# Reshaping a minibinder against a DUF262 protein

The starting design was a 65-residue minibinder aimed at a DUF262 domain-containing protein from *Nocardioides zhouii*.

Target sequence: MPREHESLTKVMDEKSFTIADYQRPYAWGGKQLDDLWGDLDLMGSGEHYAGTLVLRRTDIQKVTSAGESLWEHEVVDGQQRLTTITILLSRLLRVLHTLGDLADTDLAEGVDEAKRQIRSLIRINLGGVTEPRLKLGVDLASFWRDHVIGDMPAPSKRLAAEQRLLDARVLRPAH

Starting design: MKLKKKDFDEVLEIIRAAESGDPDKFNKEAIEKLKRVVEFILHDFGFDVEEDGDIIRLTFNPKPS

This is the structural model for those sequences.
């Protein structure tokens, strides 16, 4: 097929994603945010090796509560960047959610639309159950769903990989 | 629209301040900046897409091809 340009929203449409369990722990820090910024800056000017995502479409199809079909894709490469974007979006959603009711009606409508767009991108509804669009490997899947993408308070005892996911939510450069 | 590193860093500061309790980050200007960054990430930021069978390669490239 010819090469096309697509927005993040369009790329993620009609797909769900799984990260293969390759035994590598999820590694986060300021370096990953700097890399993401480098990818975003490619519209501007900087020299930067562009980030790459490699997906493999699987034979697994799911149907949403709205009747739309989703095809599961395995993330073969670029899982760090896709996970970073998802975490950033989840933090933005939380901040926008904390704003509550705004007196400025036009601003409130814009905030509500942004929240709906983010929510639809990071979560999917399957038969009345909400699940993450991006699923981590078996060892981290529940923690990711409940405590990183979801709003349940994180437990005080955590595995090292779980702690790295919570640290990524801070979204802070390495300095 | 272009997103500068200053704008990205400022949004990160707004997120951190909102999460730490009683920030004064809810003025109209800050909220509009949050919205613009969200819209950029969702709609202006993008990928060059190449498909080969079941493999899809996405290269971060906000410019239309």

The binder's first two helices rested on a largely hydrophobic target surface that included W37, L40, L92, V95, L99 and L107. Binder E19 and K28 formed salt bridges with target R91 and D104. Further along, the chain made backbone hydrogen bonds to the target's N-terminal region and its strand around L53.

Each mutant was built on the working design, the best one so far. All structures and binding outcomes were computational estimates, and none was measured.

## L3Y

Computed against the starting design, L3Y was negative for binding. The binder's loop leucine had rested on target W37, whereas tyrosine only grazed target G44. Binder K5 lost W37 too, suggesting that the larger ring fitted poorly here.

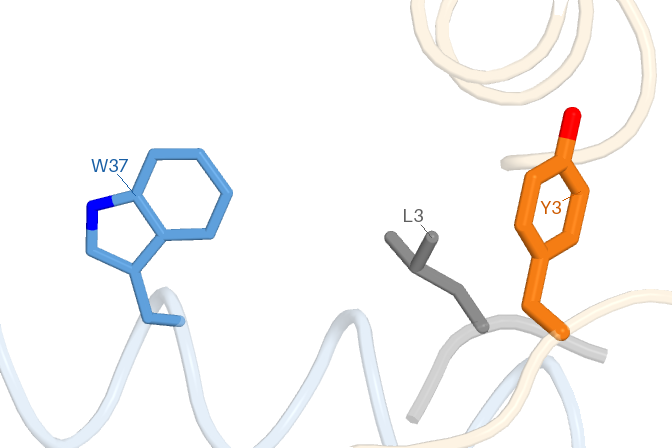
Binder replacement L3Y near target W37, with the old side chain gray, the new one orange and target residues blue. In every panel, a dashed line is a polar contact in that particular model; the description keeps to bonds found in a majority of the models.

## G46K

The G46K mutation spared predicted affinity. The binder's loop glycine had only brushed the target. Lysine lay against target H5 and E47, and its backbone bonded to H48 and A50. However, the pose shifted and contacts elsewhere disappeared, perhaps cancelling those gains.

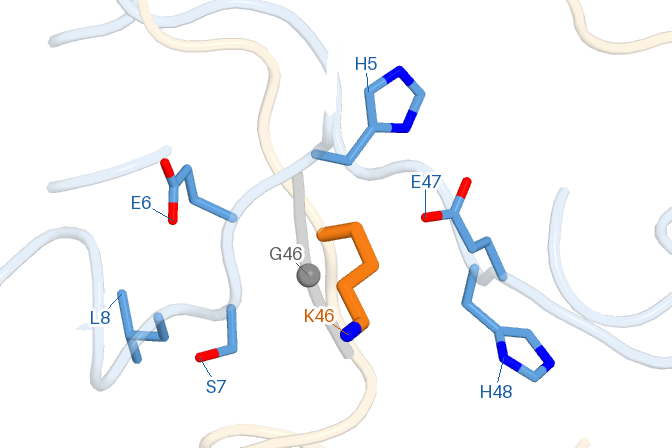
G46K with target H5, E6, S7, L8, E47 and H48.

## K5I, D54V and S65G

With the working design as the baseline, this trio lowered predicted affinity. Binder position 5, in the first helix, left target W37, while position 54 lost its salt bridge and backbone bond to target R57. The terminal serine had made little contact to lose. The pose also moved, and no single replacement could be blamed.

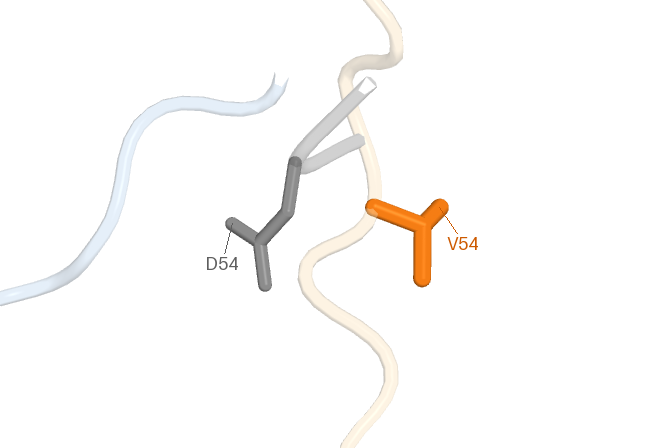
D54V, with the old binder overlaid on the new pose and no target residue close enough to show.

## E19Q

The E19Q variant was expected to keep the working design's affinity. In the binder's first helix, glutamine gave up the salt bridge to target R91 but still lay against it. The charge pair seemed dispensable, although a new one between binder K5 and target D41 may have compensated.

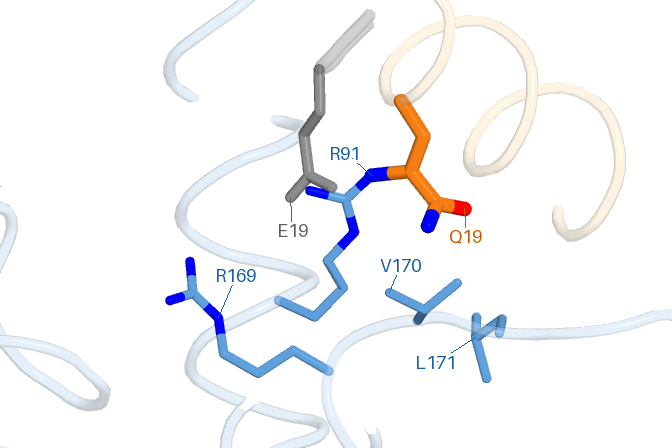
E19Q with target R91, R169, V170 and L171.

## F26V, L42R and L58I

When these three were applied, modelled binding weakened. Binder V26 still touched target L99, and I58 kept the old leucine's contacts. In the second helix, R42 hydrogen-bonded to target Q117 but lost L89. Placing a charge beside that hydrophobic patch was a plausible cost, though it was never tested alone.

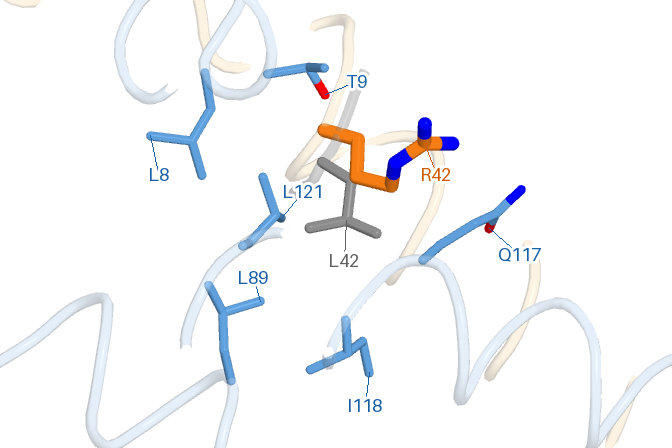
L42R with target L8, T9, L89, Q117, I118 and L121.

## E32D, F47K and I55S

With these replacements, predicted binding was severely compromised, and no reliable pose emerged. Binder E32 had only skimmed target L107, and I55 had rested on target R56. Binder F47 had nestled against target L8 and V11 while bonding through its backbone to H5 and E6. Exchanging that ring for a charge was the likeliest culprit, but the three effects could not be separated.

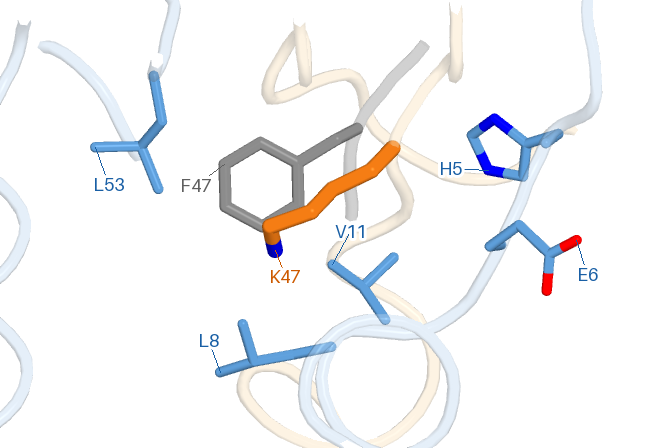
F47K with target H5, E6, L8, V11 and L53.

## E19R

Computed against the working design, E19R came out unfavorable for binding. The binder's salt bridge vanished, and arginine made only glancing contact with target R91 and V170. Since neutral glutamine had been tolerated, repulsion between the two arginines was a reasonable explanation.

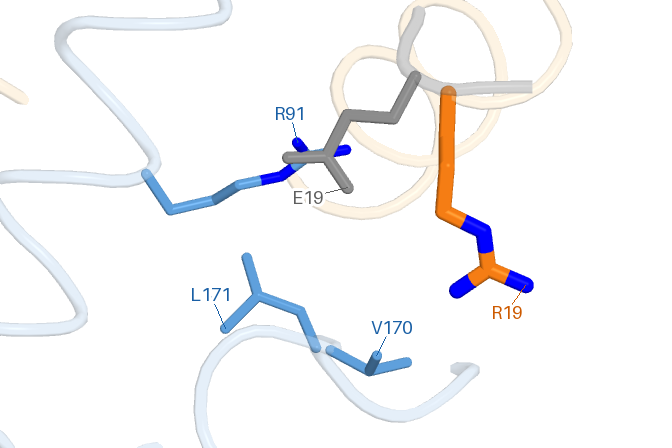
E19R with target R91, V170 and L171.

## F26L, G46K and E50L

This combination boosted predicted affinity and became the working design. Binder L26 kept the contact with target L99, and K46 again made backbone bonds to target H48 and A50. In the shifted pose, binder position 50 traded its salt bridge with target R3 for packing on T52 and backbone bonds to L53 and L55, the kind of pairing that joins neighboring strands. G46K alone had been neutral, so the gain apparently needed at least one of its companions.

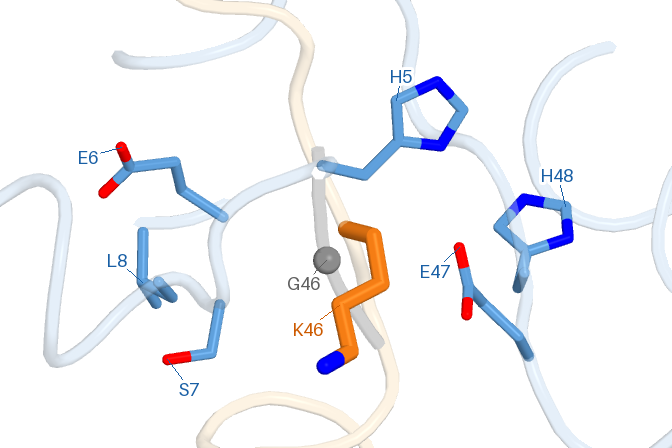
G46K with target H5, E6, S7, L8, E47 and H48.

## S65D

Against the new baseline, S65D left predicted affinity level. Neither serine nor aspartate held a steady target contact from the binder's last position, so the added charge probably had little to act on.

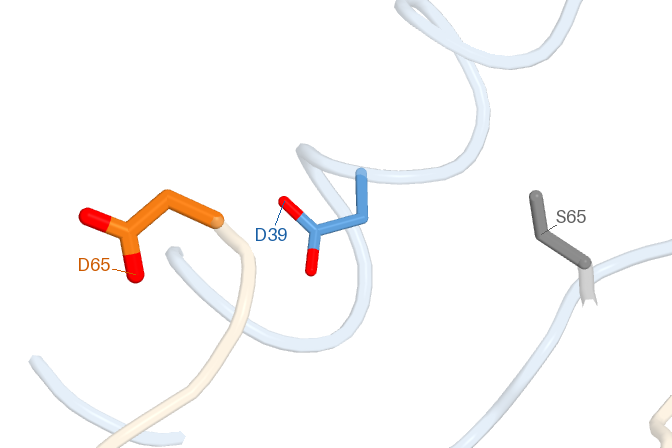
S65D near target D39, with the old binder overlaid on the new pose.

## E19Y, K35I and K46M

This mutant was predicted to retain the working design's affinity. Binder Y19 replaced the salt bridge with packing against target R91, R169 and V170, while I35, in the second helix, kept target G110 and V111. Binder M46 preserved the lysine's contacts, including its backbone bonds, suggesting that a positive charge was not essential there.

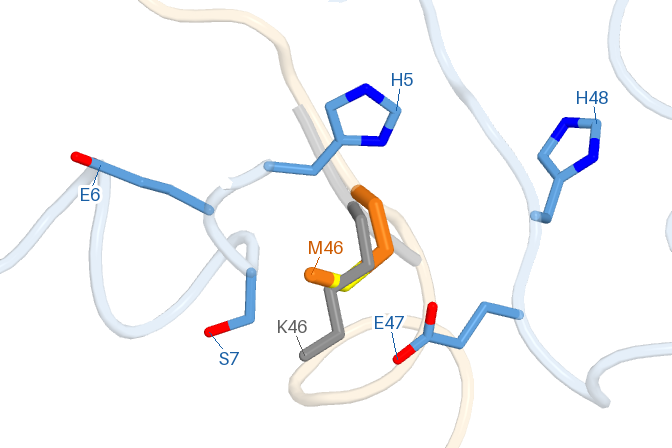
K46M with target H5, E6, S7, E47 and H48.

## L26R, K28R and D48E

Once these were introduced, computed binding weakened. Binder R28 kept the salt bridge to target D104, while R26 set a charged side chain against hydrophobic target L99. On the binder's strand, the longer E48 kept its backbone bonds but lost the salt bridge to target R3 and approached negatively charged E4. Either mismatch could have contributed.

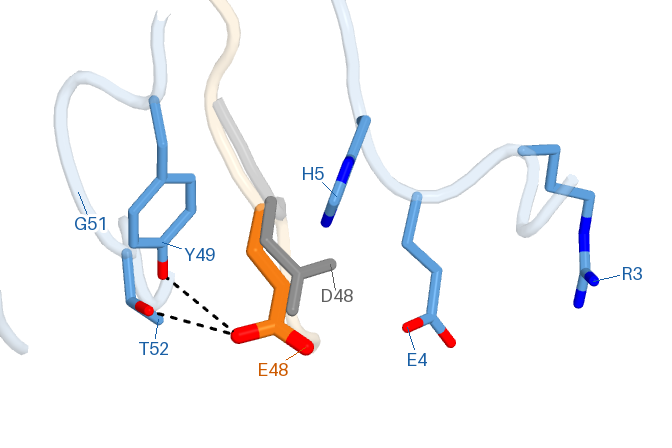
D48E with target R3, E4, H5, Y49, G51 and T52.

## D44T

Making D44T left predicted binding essentially untouched. At the end of the binder's second helix, a backbone bond to target H48 gave way to packing on the same residue, apparently an even exchange.

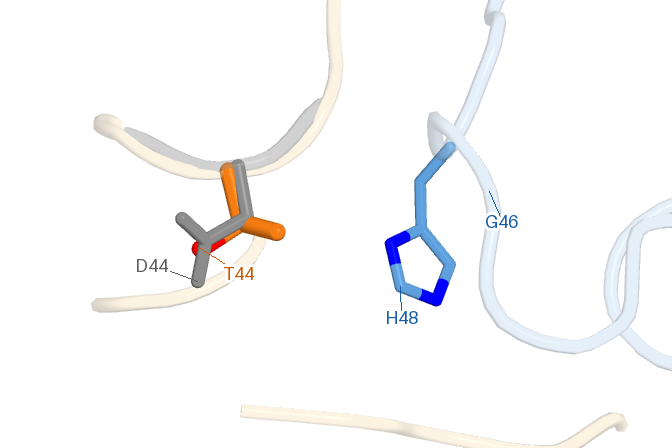
D44T with target G46 and H48.

## K2Y

Computed against the working design, K2Y was flat for binding. Near the binder's N-terminus, lysine had grazed target G46, and tyrosine settled against S45. That small, polar neighbor probably offered an aromatic ring little to bury.

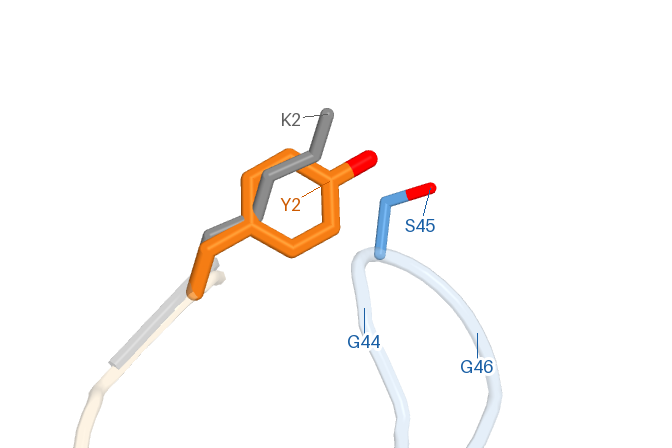
K2Y with target G44, S45 and G46.

## L12F

The L12F mutation raised predicted affinity and was carried forward. In the working design, this leucine in the binder's first helix scarcely reached target L88. Phenylalanine packed against W37, L88 and L171 together. The larger ring likely filled a hydrophobic gap, outweighing losses such as the salt bridge from binder K5 to target D34.

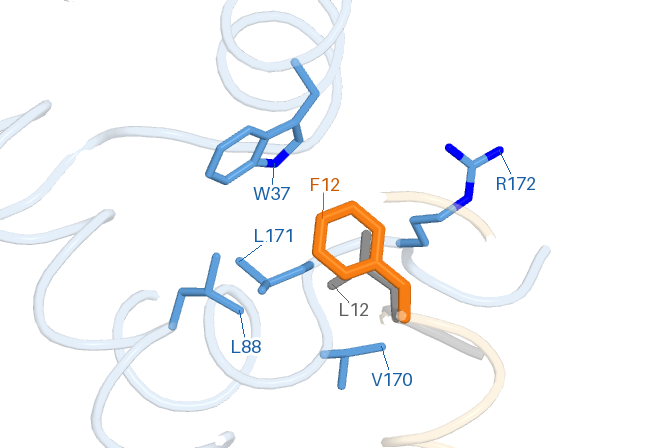
L12F with target W37, L88, V170, L171 and R172.

## E13D, K28Q and P64N

Relative to the updated design, these replacements held predicted affinity at baseline. Binder positions 13 and 64 had no stable target contact before or after. Binder Q28 gave up the salt bridge to target D104 but hydrogen-bonded to the backbone of L102 and D104 and stayed on L107, which may have made up the difference.

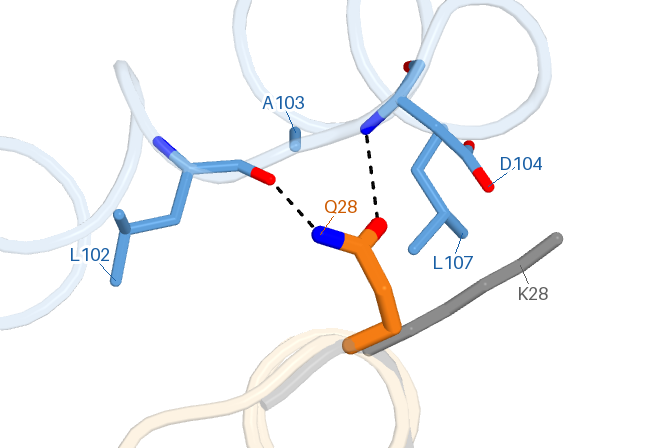
K28Q with target L102, A103, D104 and L107.

## K5R, D9N and I41A

This variant was expected to lose affinity. In the binder's first helix, R5 gained a salt bridge to target D34, and N9 touched target P173. In the second, shrinking I41 to alanine removed its packing on target L88 and L89, and binder F8 and F12 also lost L88. A loosened hydrophobic cluster could explain the decline, though I41A was not isolated.

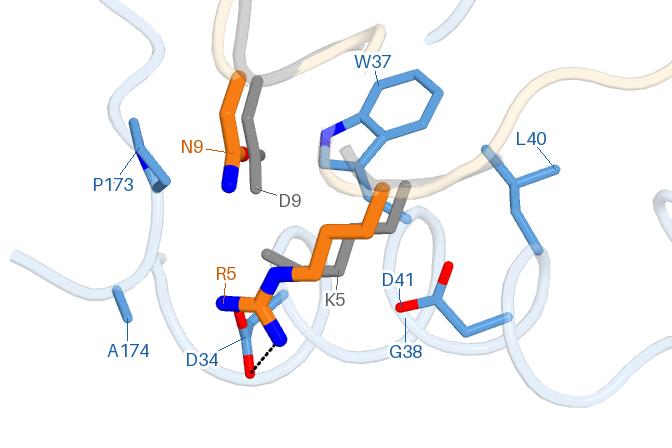
K5R and D9N with target D34, W37, G38, L40, D41, P173 and A174.

## The resulting design

The best design overall carried L12F, F26L, G46K and E50L. It had a confidently modelled interface and better predicted binding than the start.

Final sequence: MKLKKKDFDEVFEIIRAAESGDPDKLNKEAIEKLKRVVEFILHDFKFDVLEDGDIIRLTFNPKPS

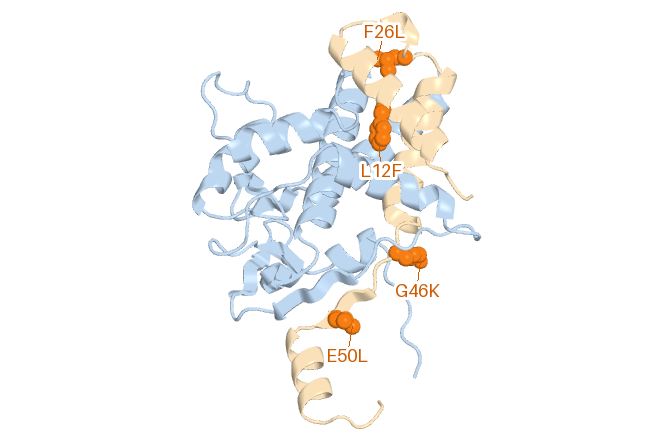
The final complex, with the target pale blue, the binder pale orange and side chains that differ from the start as orange spheres.

## What this target wants

The predictions favored large hydrophobic side chains against the target's W37, L40 and L88 region, supplied by binder F8, F12, I41 and F45. Phenylalanine at position 12 was the only single replacement that improved predicted binding. Binder I15, L26, I31, L34 and V38 extended the nonpolar face over target L92, V95, L96 and L99, while F47 covered target L8 and V11.

The favored pose also paired the backbone of binder residues 46 to 52 with the target's H48 to L55 stretch, with leucine at position 50. Individual charges seemed less important: glutamine served at binder positions 19 and 28, and methionine at 46, the latter two within combinations.

The predictions argued against arginine at binder position 19, opposite target R91, and tyrosine at position 3. More tentatively, because the evidence came from combined replacements, they favored keeping a bulky hydrophobic residue at position 41, avoiding glutamate at 48, and keeping positive charges out of positions 26, 42 and 47.